# Mutating a minibinder against a MoaD/ThiS family protein

The target is a MoaD/ThiS family protein from Nitrososphaerota.

Target sequence: MIIQLYGHLRTEASKNVHEVKIGGRRRLKEVLELLPEPVRRQVLDDSGSIRPGYLILVNDVDARTVYNYEVEVSDSDRIVIVPMIHGGNY

Starting binder sequence: MSPEEYLEEVREILELFKRSFRSQKEVVREIKRDGDPEELDIIKSFMEFRVSQLRRFLEENREELGLDEEDVEEVREEMENFMEDVLRLQ

Predicted starting complex, target first:
Amino acid sequence: MIIQLYGHLRTEASKNVHEVKIGGRRRLKEVLELLPEPVRRQVLDDSGSIRPGYLILVNDVDARTVYNYEVEVSDSDRIVIVPMIHGGNY
Amino acid sequence: MSPEEYLEEVREILELFKRSFRSQKEVVREIKRDGDPEELDIIKSFMEFRVSQLRRFLEENREELGLDEEDVEEVREEMENFMEDVLRLQ
């Protein structure tokens, strides 16, 4: 699967795009745990919940708005993570 | 990041928003057809937050970066089409 990062997440991860193999279907939050620690800490809190202030798209669908983050993903899916905290609204 | 690189990233983010409004129409229509009215109310609440977030993002970057009015209007139109075609149909 492909995980594409924007904003400050690109510099934390040292690259924009991560290819990850998950070997089946997994919950979105479980897949985000596979991100490199600097990026993972930015996106997930200590309990494993997704921090507010991110737009996370699963195959172009807003995962929070449409699924309340309750969505499973597979190796054929594309995830995009955009921090929406520019300008201090978060 | 250079100003040119940042402007390109902002344009990419606007394209991501446009695609998300287009791509999630059918998913939300299926939820409406099959769905619990409370689930749709939750989607509406998250979408209102996302609309506010996008508006702030546009205001912050429009003045600072000189975004083309056509690019801003295209995103606004896709947002309004999703709100009207999908959420108003109740």

All structures and binding outcomes here are computational predictions, and none has been measured.

## Round 1: Positions 6 and 24

The binder's mutations are tyrosine 6 to phenylalanine and glutamine 24 to methionine. Its Tyr6 grazes target His86, while Gln24 rests on target Val61 and Val66 and hydrogen-bonds to the Asp62 backbone.

With these in place, the binder is predicted to underperform the starting design, which remains the working design. Phe6 has no steady contact, Met24 lies against target Asp62 and Thr65, and the pose shifts. Methionine cannot replace glutamine's hydrogen bond, a plausible cost.

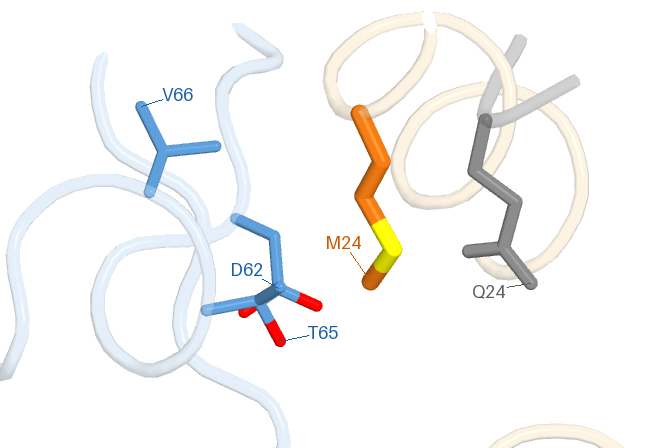
Glutamine 24 to methionine near target Asp62, Thr65 and Val66, with the old binder overlaid on the new pose, the old side chain gray, the new orange and target residues blue. Only one of the repeated predictions is pictured each time, with dashes for its possible hydrogen bonds; the description keeps to bonds found in a majority of the models.

## Round 2: Positions 12, 16 and 61

This round changes glutamate 12 to aspartate, leucine 16 to glutamine and asparagine 61 to glycine. Glu12 hydrogen-bonds to target Tyr6, Leu16 sits against target Tyr6, Leu57 and Val80, and Asn61 has no steady partner.

Predicted affinity decreases, and the mutations are dropped. Asp12 keeps the hydrogen bond, but Gln16 loses target Leu57. A polar amide may suit this greasy patch poorly, and glycine may loosen the second helix.

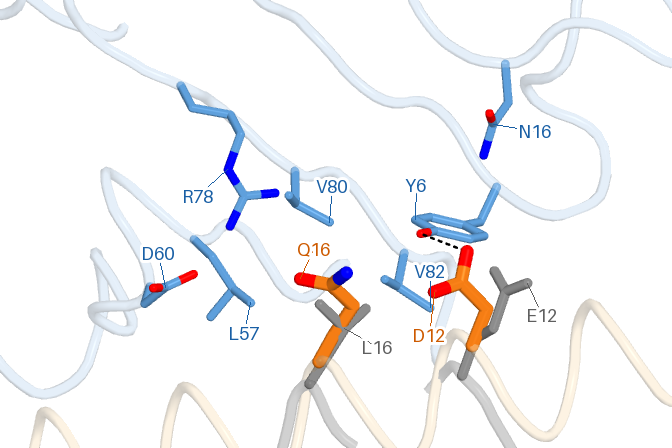
Leucine 16 to glutamine and glutamate 12 to aspartate, with target residues including Tyr6, Leu57 and Val80.

## Round 3: Positions 12 and 16

The same two binder residues around target Tyr6 change again: glutamate 12 to glutamine and leucine 16 to phenylalanine.

In brief, the prediction is much worse. Phe16 keeps leucine's partners and adds target Val82, but Gln12 makes no hydrogen bond, and the second helix loses contacts with target Thr65 and Asn68. Either change could be responsible.

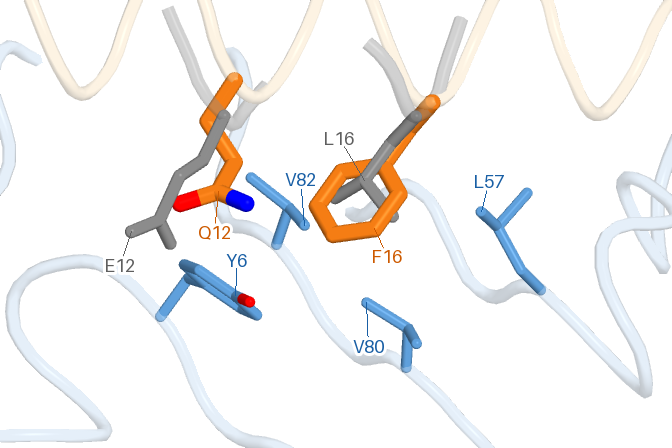
Leucine 16 to phenylalanine and glutamate 12 to glutamine beside target Tyr6, Leu57, Val80 and Val82.

## Round 4: Positions 12, 19 and 23

Next come glutamate 12 to methionine, arginine 19 to asparagine and serine 23 to threonine. Glu12 bonds to target Tyr6, Arg19 forms a salt bridge with target Asp60, and Ser23 touches that same aspartate.

The modelled binder falls short of the working design. Thr23 keeps its contact, but Met12 loses the hydrogen bond and the short, neutral Asn19 hardly reaches Asp60. Those polar losses are the likely cause.

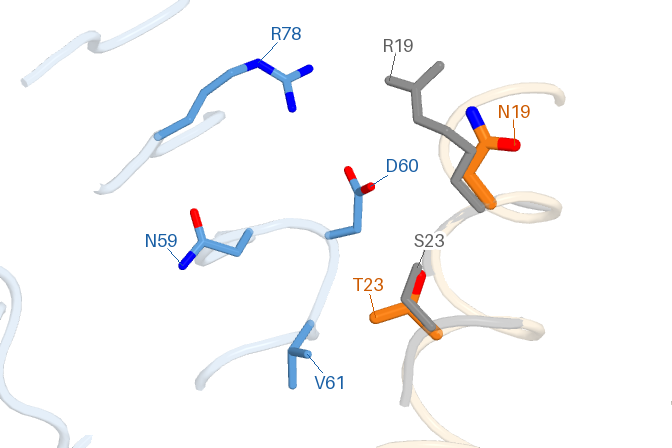
Serine 23 to threonine and arginine 19 to asparagine around target Asn59, Asp60 and Val61.

## Round 5: Positions 9 and 46

The mutations are glutamate 9 to isoleucine and phenylalanine 46 to tyrosine. Glu9 touches target Tyr6, hydrogen-bonds to the Gly7 backbone and pairs with Arg10. Phe46 lies across target Arg64, Thr65 and Asn68.

Predicted affinity is roughly maintained, and the working design stays. In a shifted pose, Ile9 meets target Tyr6 and Ala13, while Tyr46 retains only Thr65. New packing and a salt bridge from binder Glu12 to target Lys15 may offset the losses.

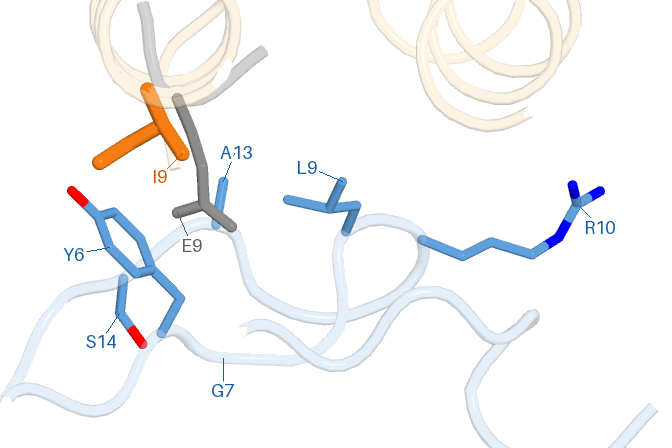
Glutamate 9 to isoleucine near target Tyr6, Gly7, Arg10 and Ala13.

## Round 6: Positions 9 and 50

Here we change glutamate 9 to methionine and arginine 50 to glutamate. Glu9 pairs with target Arg10, while Arg50 leans on target Leu55 and forms a salt bridge with Asp62.

The computed verdict is far worse. The pose moves, Met9 touches only target Gly7, and Glu50 puts a negative charge beside Asp62. Since round 5 tolerates losing Glu9, this repulsion is the stronger suspect.

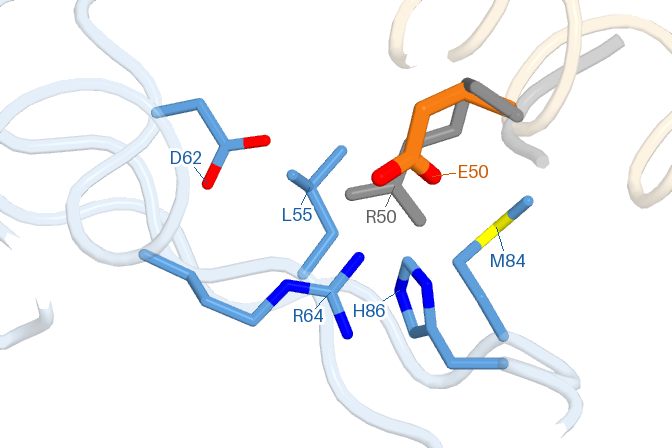
Arginine 50 to glutamate near target Leu55 and Asp62, with the old binder overlaid on the new pose.

## Round 7: Positions 16 and 19

This pair is leucine 16 to valine and arginine 19 to tyrosine. Leu16 covers target Tyr6, Leu57 and Val80, and Arg19 pairs with target Asp60.

With both in place, the binder is expected to trail the working design badly. The shorter Val16 misses Val80, and Tyr19 finds no steady partner. As in round 4, leaving Asp60 without its salt bridge probably hurts.

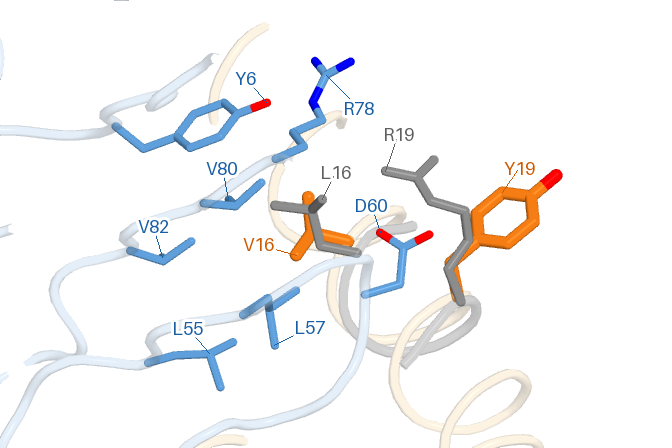
Leucine 16 to valine and arginine 19 to tyrosine, with target residues including Leu57, Asp60 and Val80.

## Round 8: Positions 23 and 46

Now we change serine 23 to lysine and phenylalanine 46 to asparagine. Ser23 touches target Asp60, and Phe46 covers target Arg64, Thr65 and Asn68.

Predicted affinity increases, and this becomes the working design. Lys23 rests against Asp60, Asn46 hydrogen-bonds to target Asp62 and Thr65, and binder Ser20 gains a bond to the Asp60 backbone. A positive charge and a small amide plausibly suit this acidic, polar stretch, though their contributions cannot be separated.

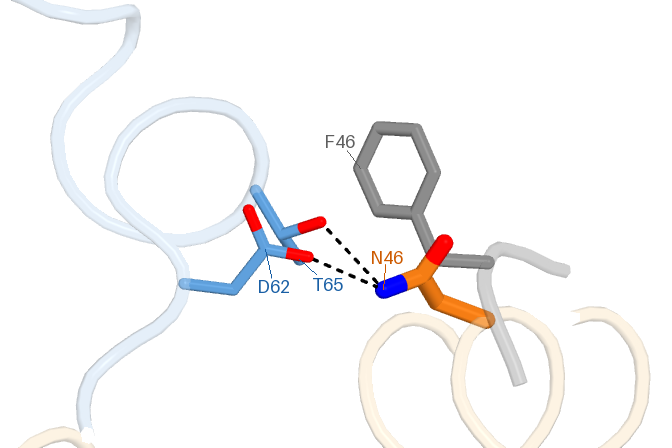
Phenylalanine 46 to asparagine beside target Asp62 and Thr65, with the old binder overlaid on the new pose.

## Round 9: Positions 20, 24 and 27

The mutations are serine 20 to arginine, glutamine 24 to arginine and valine 27 to tyrosine. Ser20 and Gln24 hydrogen-bond to the target backbone at Asp60 and Asp62 respectively, and Val27 touches target Val61.

Put briefly, the forecast is much worse. The complex cannot be modelled reliably, so there are no new contacts to interpret. Enlarging all these residues along one helix face may overcrowd it.

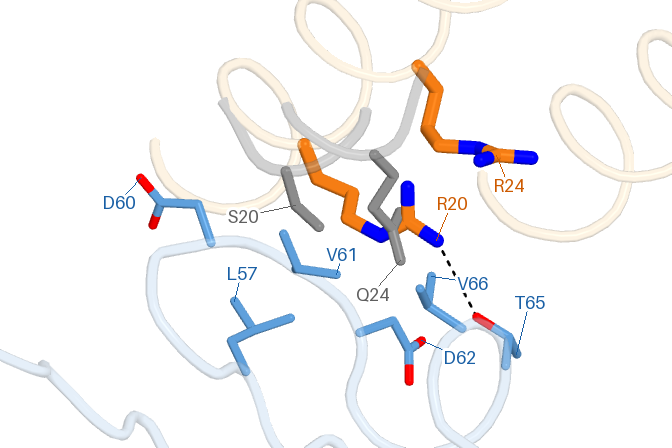
Serine 20 to arginine and glutamine 24 to arginine near target Asp60, Val61 and Asp62.

## Round 10: Positions 9 and 16

We change glutamate 9 to leucine and leucine 16 to proline. Both old residues touch target Tyr6, and Glu9 also bonds to target Gly7 and Arg10.

The binder is predicted to fall far behind the working design. Leu9 only brushes Gly7, Pro16 meets target Tyr6 and Val82, and binder Glu12 and Ser20 lose their hydrogen bonds. Proline lacks the backbone NH a helix relies on, so it may distort the first helix.

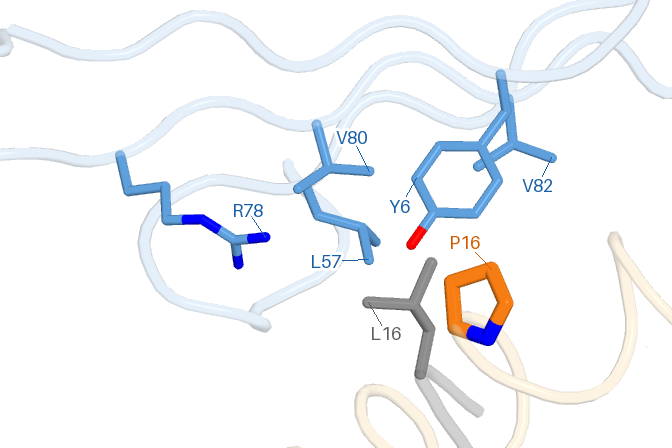
Leucine 16 to proline, with target residues including Tyr6, Val80 and Val82.

## Round 11: Positions 9, 13 and 19

This round makes glutamate 9 to histidine, isoleucine 13 to alanine and arginine 19 to lysine. Glu9 pairs with target Arg10, Ile13 sits on target Tyr6 and Val82, and Arg19 pairs with target Asp60.

Computed affinity drops. Lys19 preserves its salt bridge, while His9 gives up Arg10 and bonds to the target's Pro83 backbone. Ala13 scarcely reaches Val82, and binder Glu12 loses its bond to target Tyr6. Thinner hydrophobic packing may contribute.

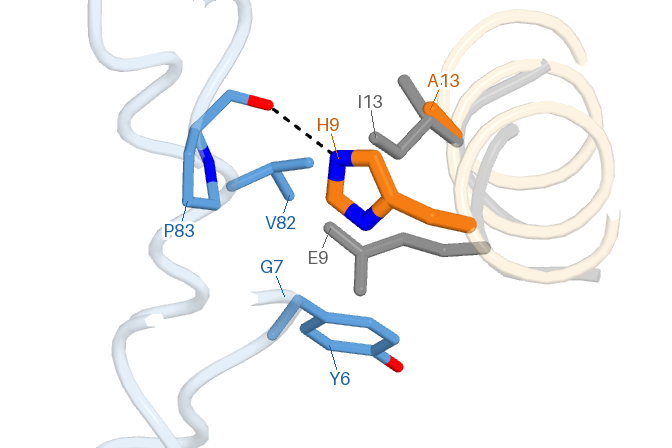
Glutamate 9 to histidine and isoleucine 13 to alanine near target Tyr6, Gly7, Val82 and Pro83, with the old binder overlaid on the new pose.

## Round 12: Positions 1, 23 and 60

The binder's mutations are methionine 1 to aspartate, lysine 23 to arginine and glutamate 60 to aspartate. Met1 grazes target Arg10, Lys23 touches target Asp60, and binder Glu60 has no steady contact by now.

In a word, the prediction is better, and all three mutations enter the working design. Neither new aspartate holds a contact, and Arg23 stays against target Asp60. Binder Asn46 now bonds to target Arg64 and Asn68, and Val27 reaches target Val66. Arginine may seat the helix more favorably, but the contacts do not settle the cause.

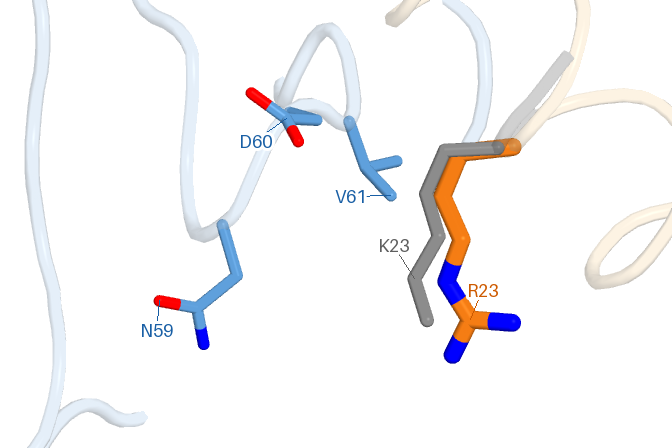
Lysine 23 to arginine beside target Asn59, Asp60 and Val61.

## Round 13: Positions 1, 53 and 84

Next are aspartate 1 to methionine, glutamine 53 to methionine and glutamate 84 to alanine. Of these binder residues only Gln53 engages the target, bonding to the Pro52 backbone and touching Met84.

The modelled binder matches the working design, which is kept. Met53 retains target Met84 without the hydrogen bond, suggesting that bond is dispensable. Restoring Met1 at no apparent cost also hints that Asp1 adds little in round 12.

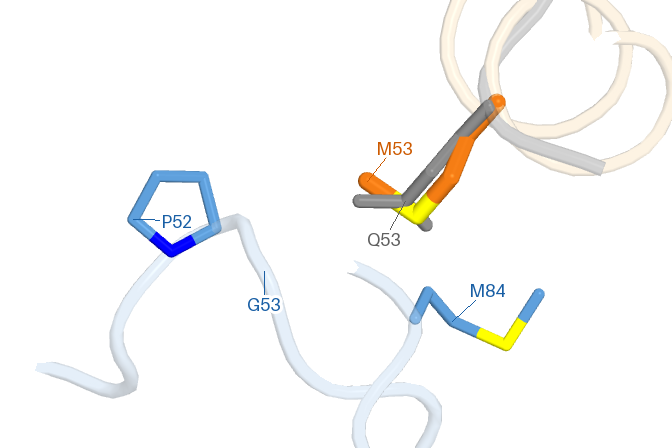
Glutamine 53 to methionine near target Pro52, Gly53 and Met84.

## Round 14: Positions 20, 43 and 49

We change serine 20 to histidine, isoleucine 43 to histidine and phenylalanine 49 to glutamine. Ser20 bonds to the target's Asp60 backbone, Ile43 touches target Val66, and Phe49 lies on target Pro52 and Arg64.

Expected affinity holds about level, so nothing carries forward. His20 keeps the bond and adds target Leu57 and Asp62, showing there is room for a larger residue. His43 keeps Val66, but Gln49 only skims Arg64 and binder Gln24 loses packing. Gains and losses may cancel.

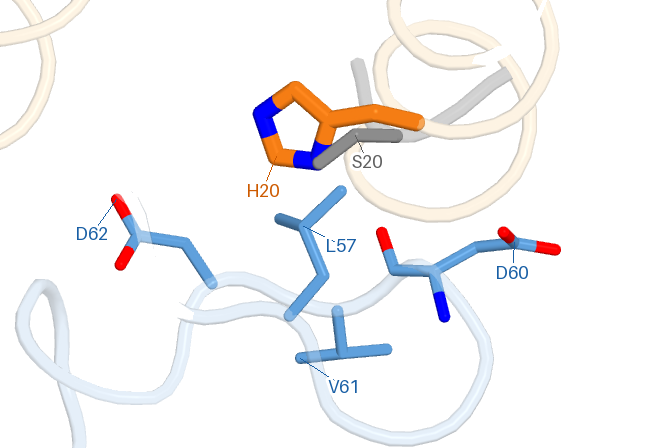
Serine 20 to histidine among target Leu57, Asp60, Val61 and Asp62.

## Round 15: Positions 16 and 42

The mutations are leucine 16 to histidine and isoleucine 42 to valine. Leu16 now touches only target Tyr6, and Ile42 touches target Asn68.

In a word, the prediction is neutral, and the working design stands. Val42 keeps its contact, while His16 hydrogen-bonds to target Tyr6 and reaches Val80. That bond may compensate for its polarity, so position 16 need not be strictly hydrophobic.

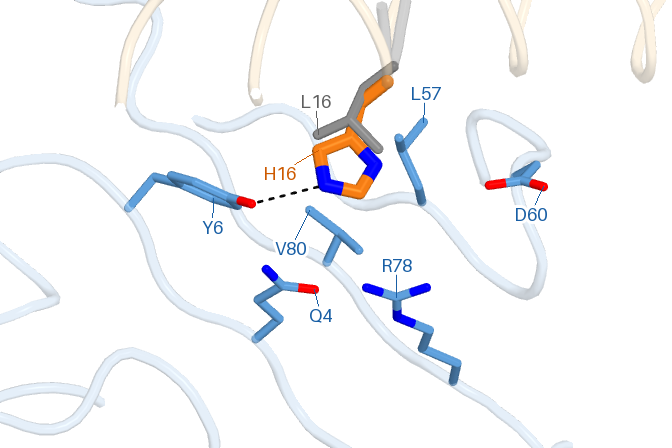
Leucine 16 to histidine, with target residues including Tyr6, Leu57 and Val80.

## Round 16: Positions 17, 46 and 50

This round makes phenylalanine 17 to isoleucine, asparagine 46 to aspartate and arginine 50 to isoleucine. Phe17 covers target Leu55 and Met84, Asn46 bonds to target Arg64 and Asn68, and Arg50 pairs with target Asp62.

With these in place, the binder is predicted to underperform the working design. The pose shifts, and Ile17 barely reaches Leu55. Asp46 gains a salt bridge with Arg64 but sits near Asp62, which Ile50 cannot neutralize. Lost packing and unbalanced charge probably both matter.

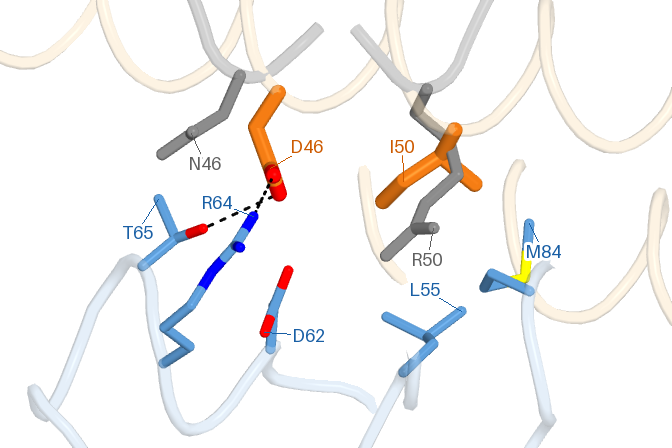
Asparagine 46 to aspartate and arginine 50 to isoleucine near target Leu55, Asp62 and Arg64, with the old binder overlaid on the new pose.

## Round 17: Positions 49 and 82

The mutations are phenylalanine 49 to histidine and phenylalanine 82 to isoleucine. Phe49 lies on target Pro52 and Arg64, and Phe82, on the third helix, touches target Thr65.

Predicted affinity falls sharply. Neither replacement holds a steady contact. Because round 14 tolerates losing Phe49, suspicion leans toward the loss of Phe82, which may also brace the binder's fold, though no variant isolates it.

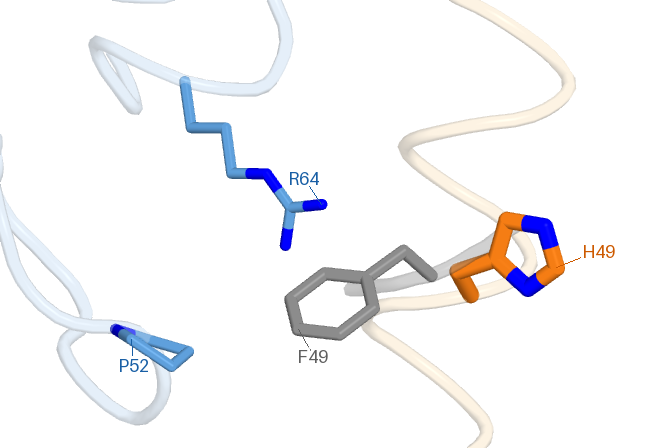
Phenylalanine 49 to histidine beside target Pro52 and Arg64.

## The resulting design

The best design is that of round 12, predicted to outbind the start with a confidently modelled interface. It carries methionine 1 to aspartate, serine 23 to arginine, phenylalanine 46 to asparagine and glutamate 60 to aspartate.

Final sequence: DSPEEYLEEVREILELFKRSFRRQKEVVREIKRDGDPEELDIIKSNMEFRVSQLRRFLEDNREELGLDEEDVEEVREEMENFMEDVLRLQ

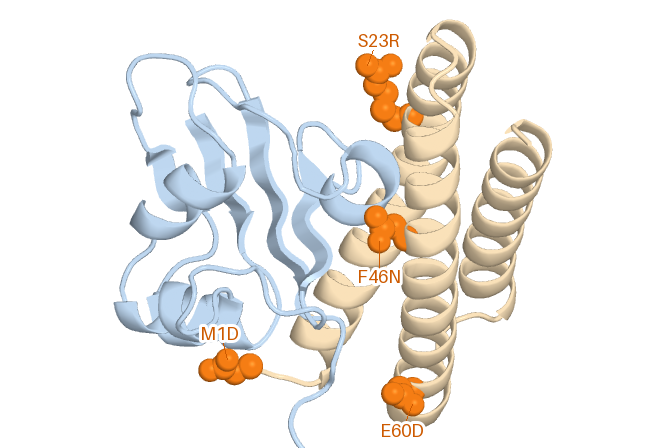
The whole final complex, with the target pale blue, the binder pale orange and side chains that differ from the start as orange spheres.

## What this target wants

Every round combines mutations, so single-position preferences are inferences. The predictions favor positive binder residues facing the target's acidic loop: Arg19 and Arg23 at Asp60, and Arg50 at Asp62. They also favor neutral hydrogen-bonding side chains, with Ser20 or histidine and Gln24 meeting that loop's backbone, and Asn46 beside target Arg64 and Asn68.

On the target's strands, they favor hydrophobic cover from binder Ile13 over Val82 and Phe17 over Leu55 and Met84. Target Tyr6 is well served by binder Glu12 and by leucine or histidine at 16. Binder Phe82 seems worth keeping against target Thr65, while positions 1, 42, 43 and 53 look more forgiving.

The predictions argue against negative charge near target Asp62, losing the positive charge at binder position 19 or 50, proline in the first helix, and enlarging positions 20, 24 and 27 together.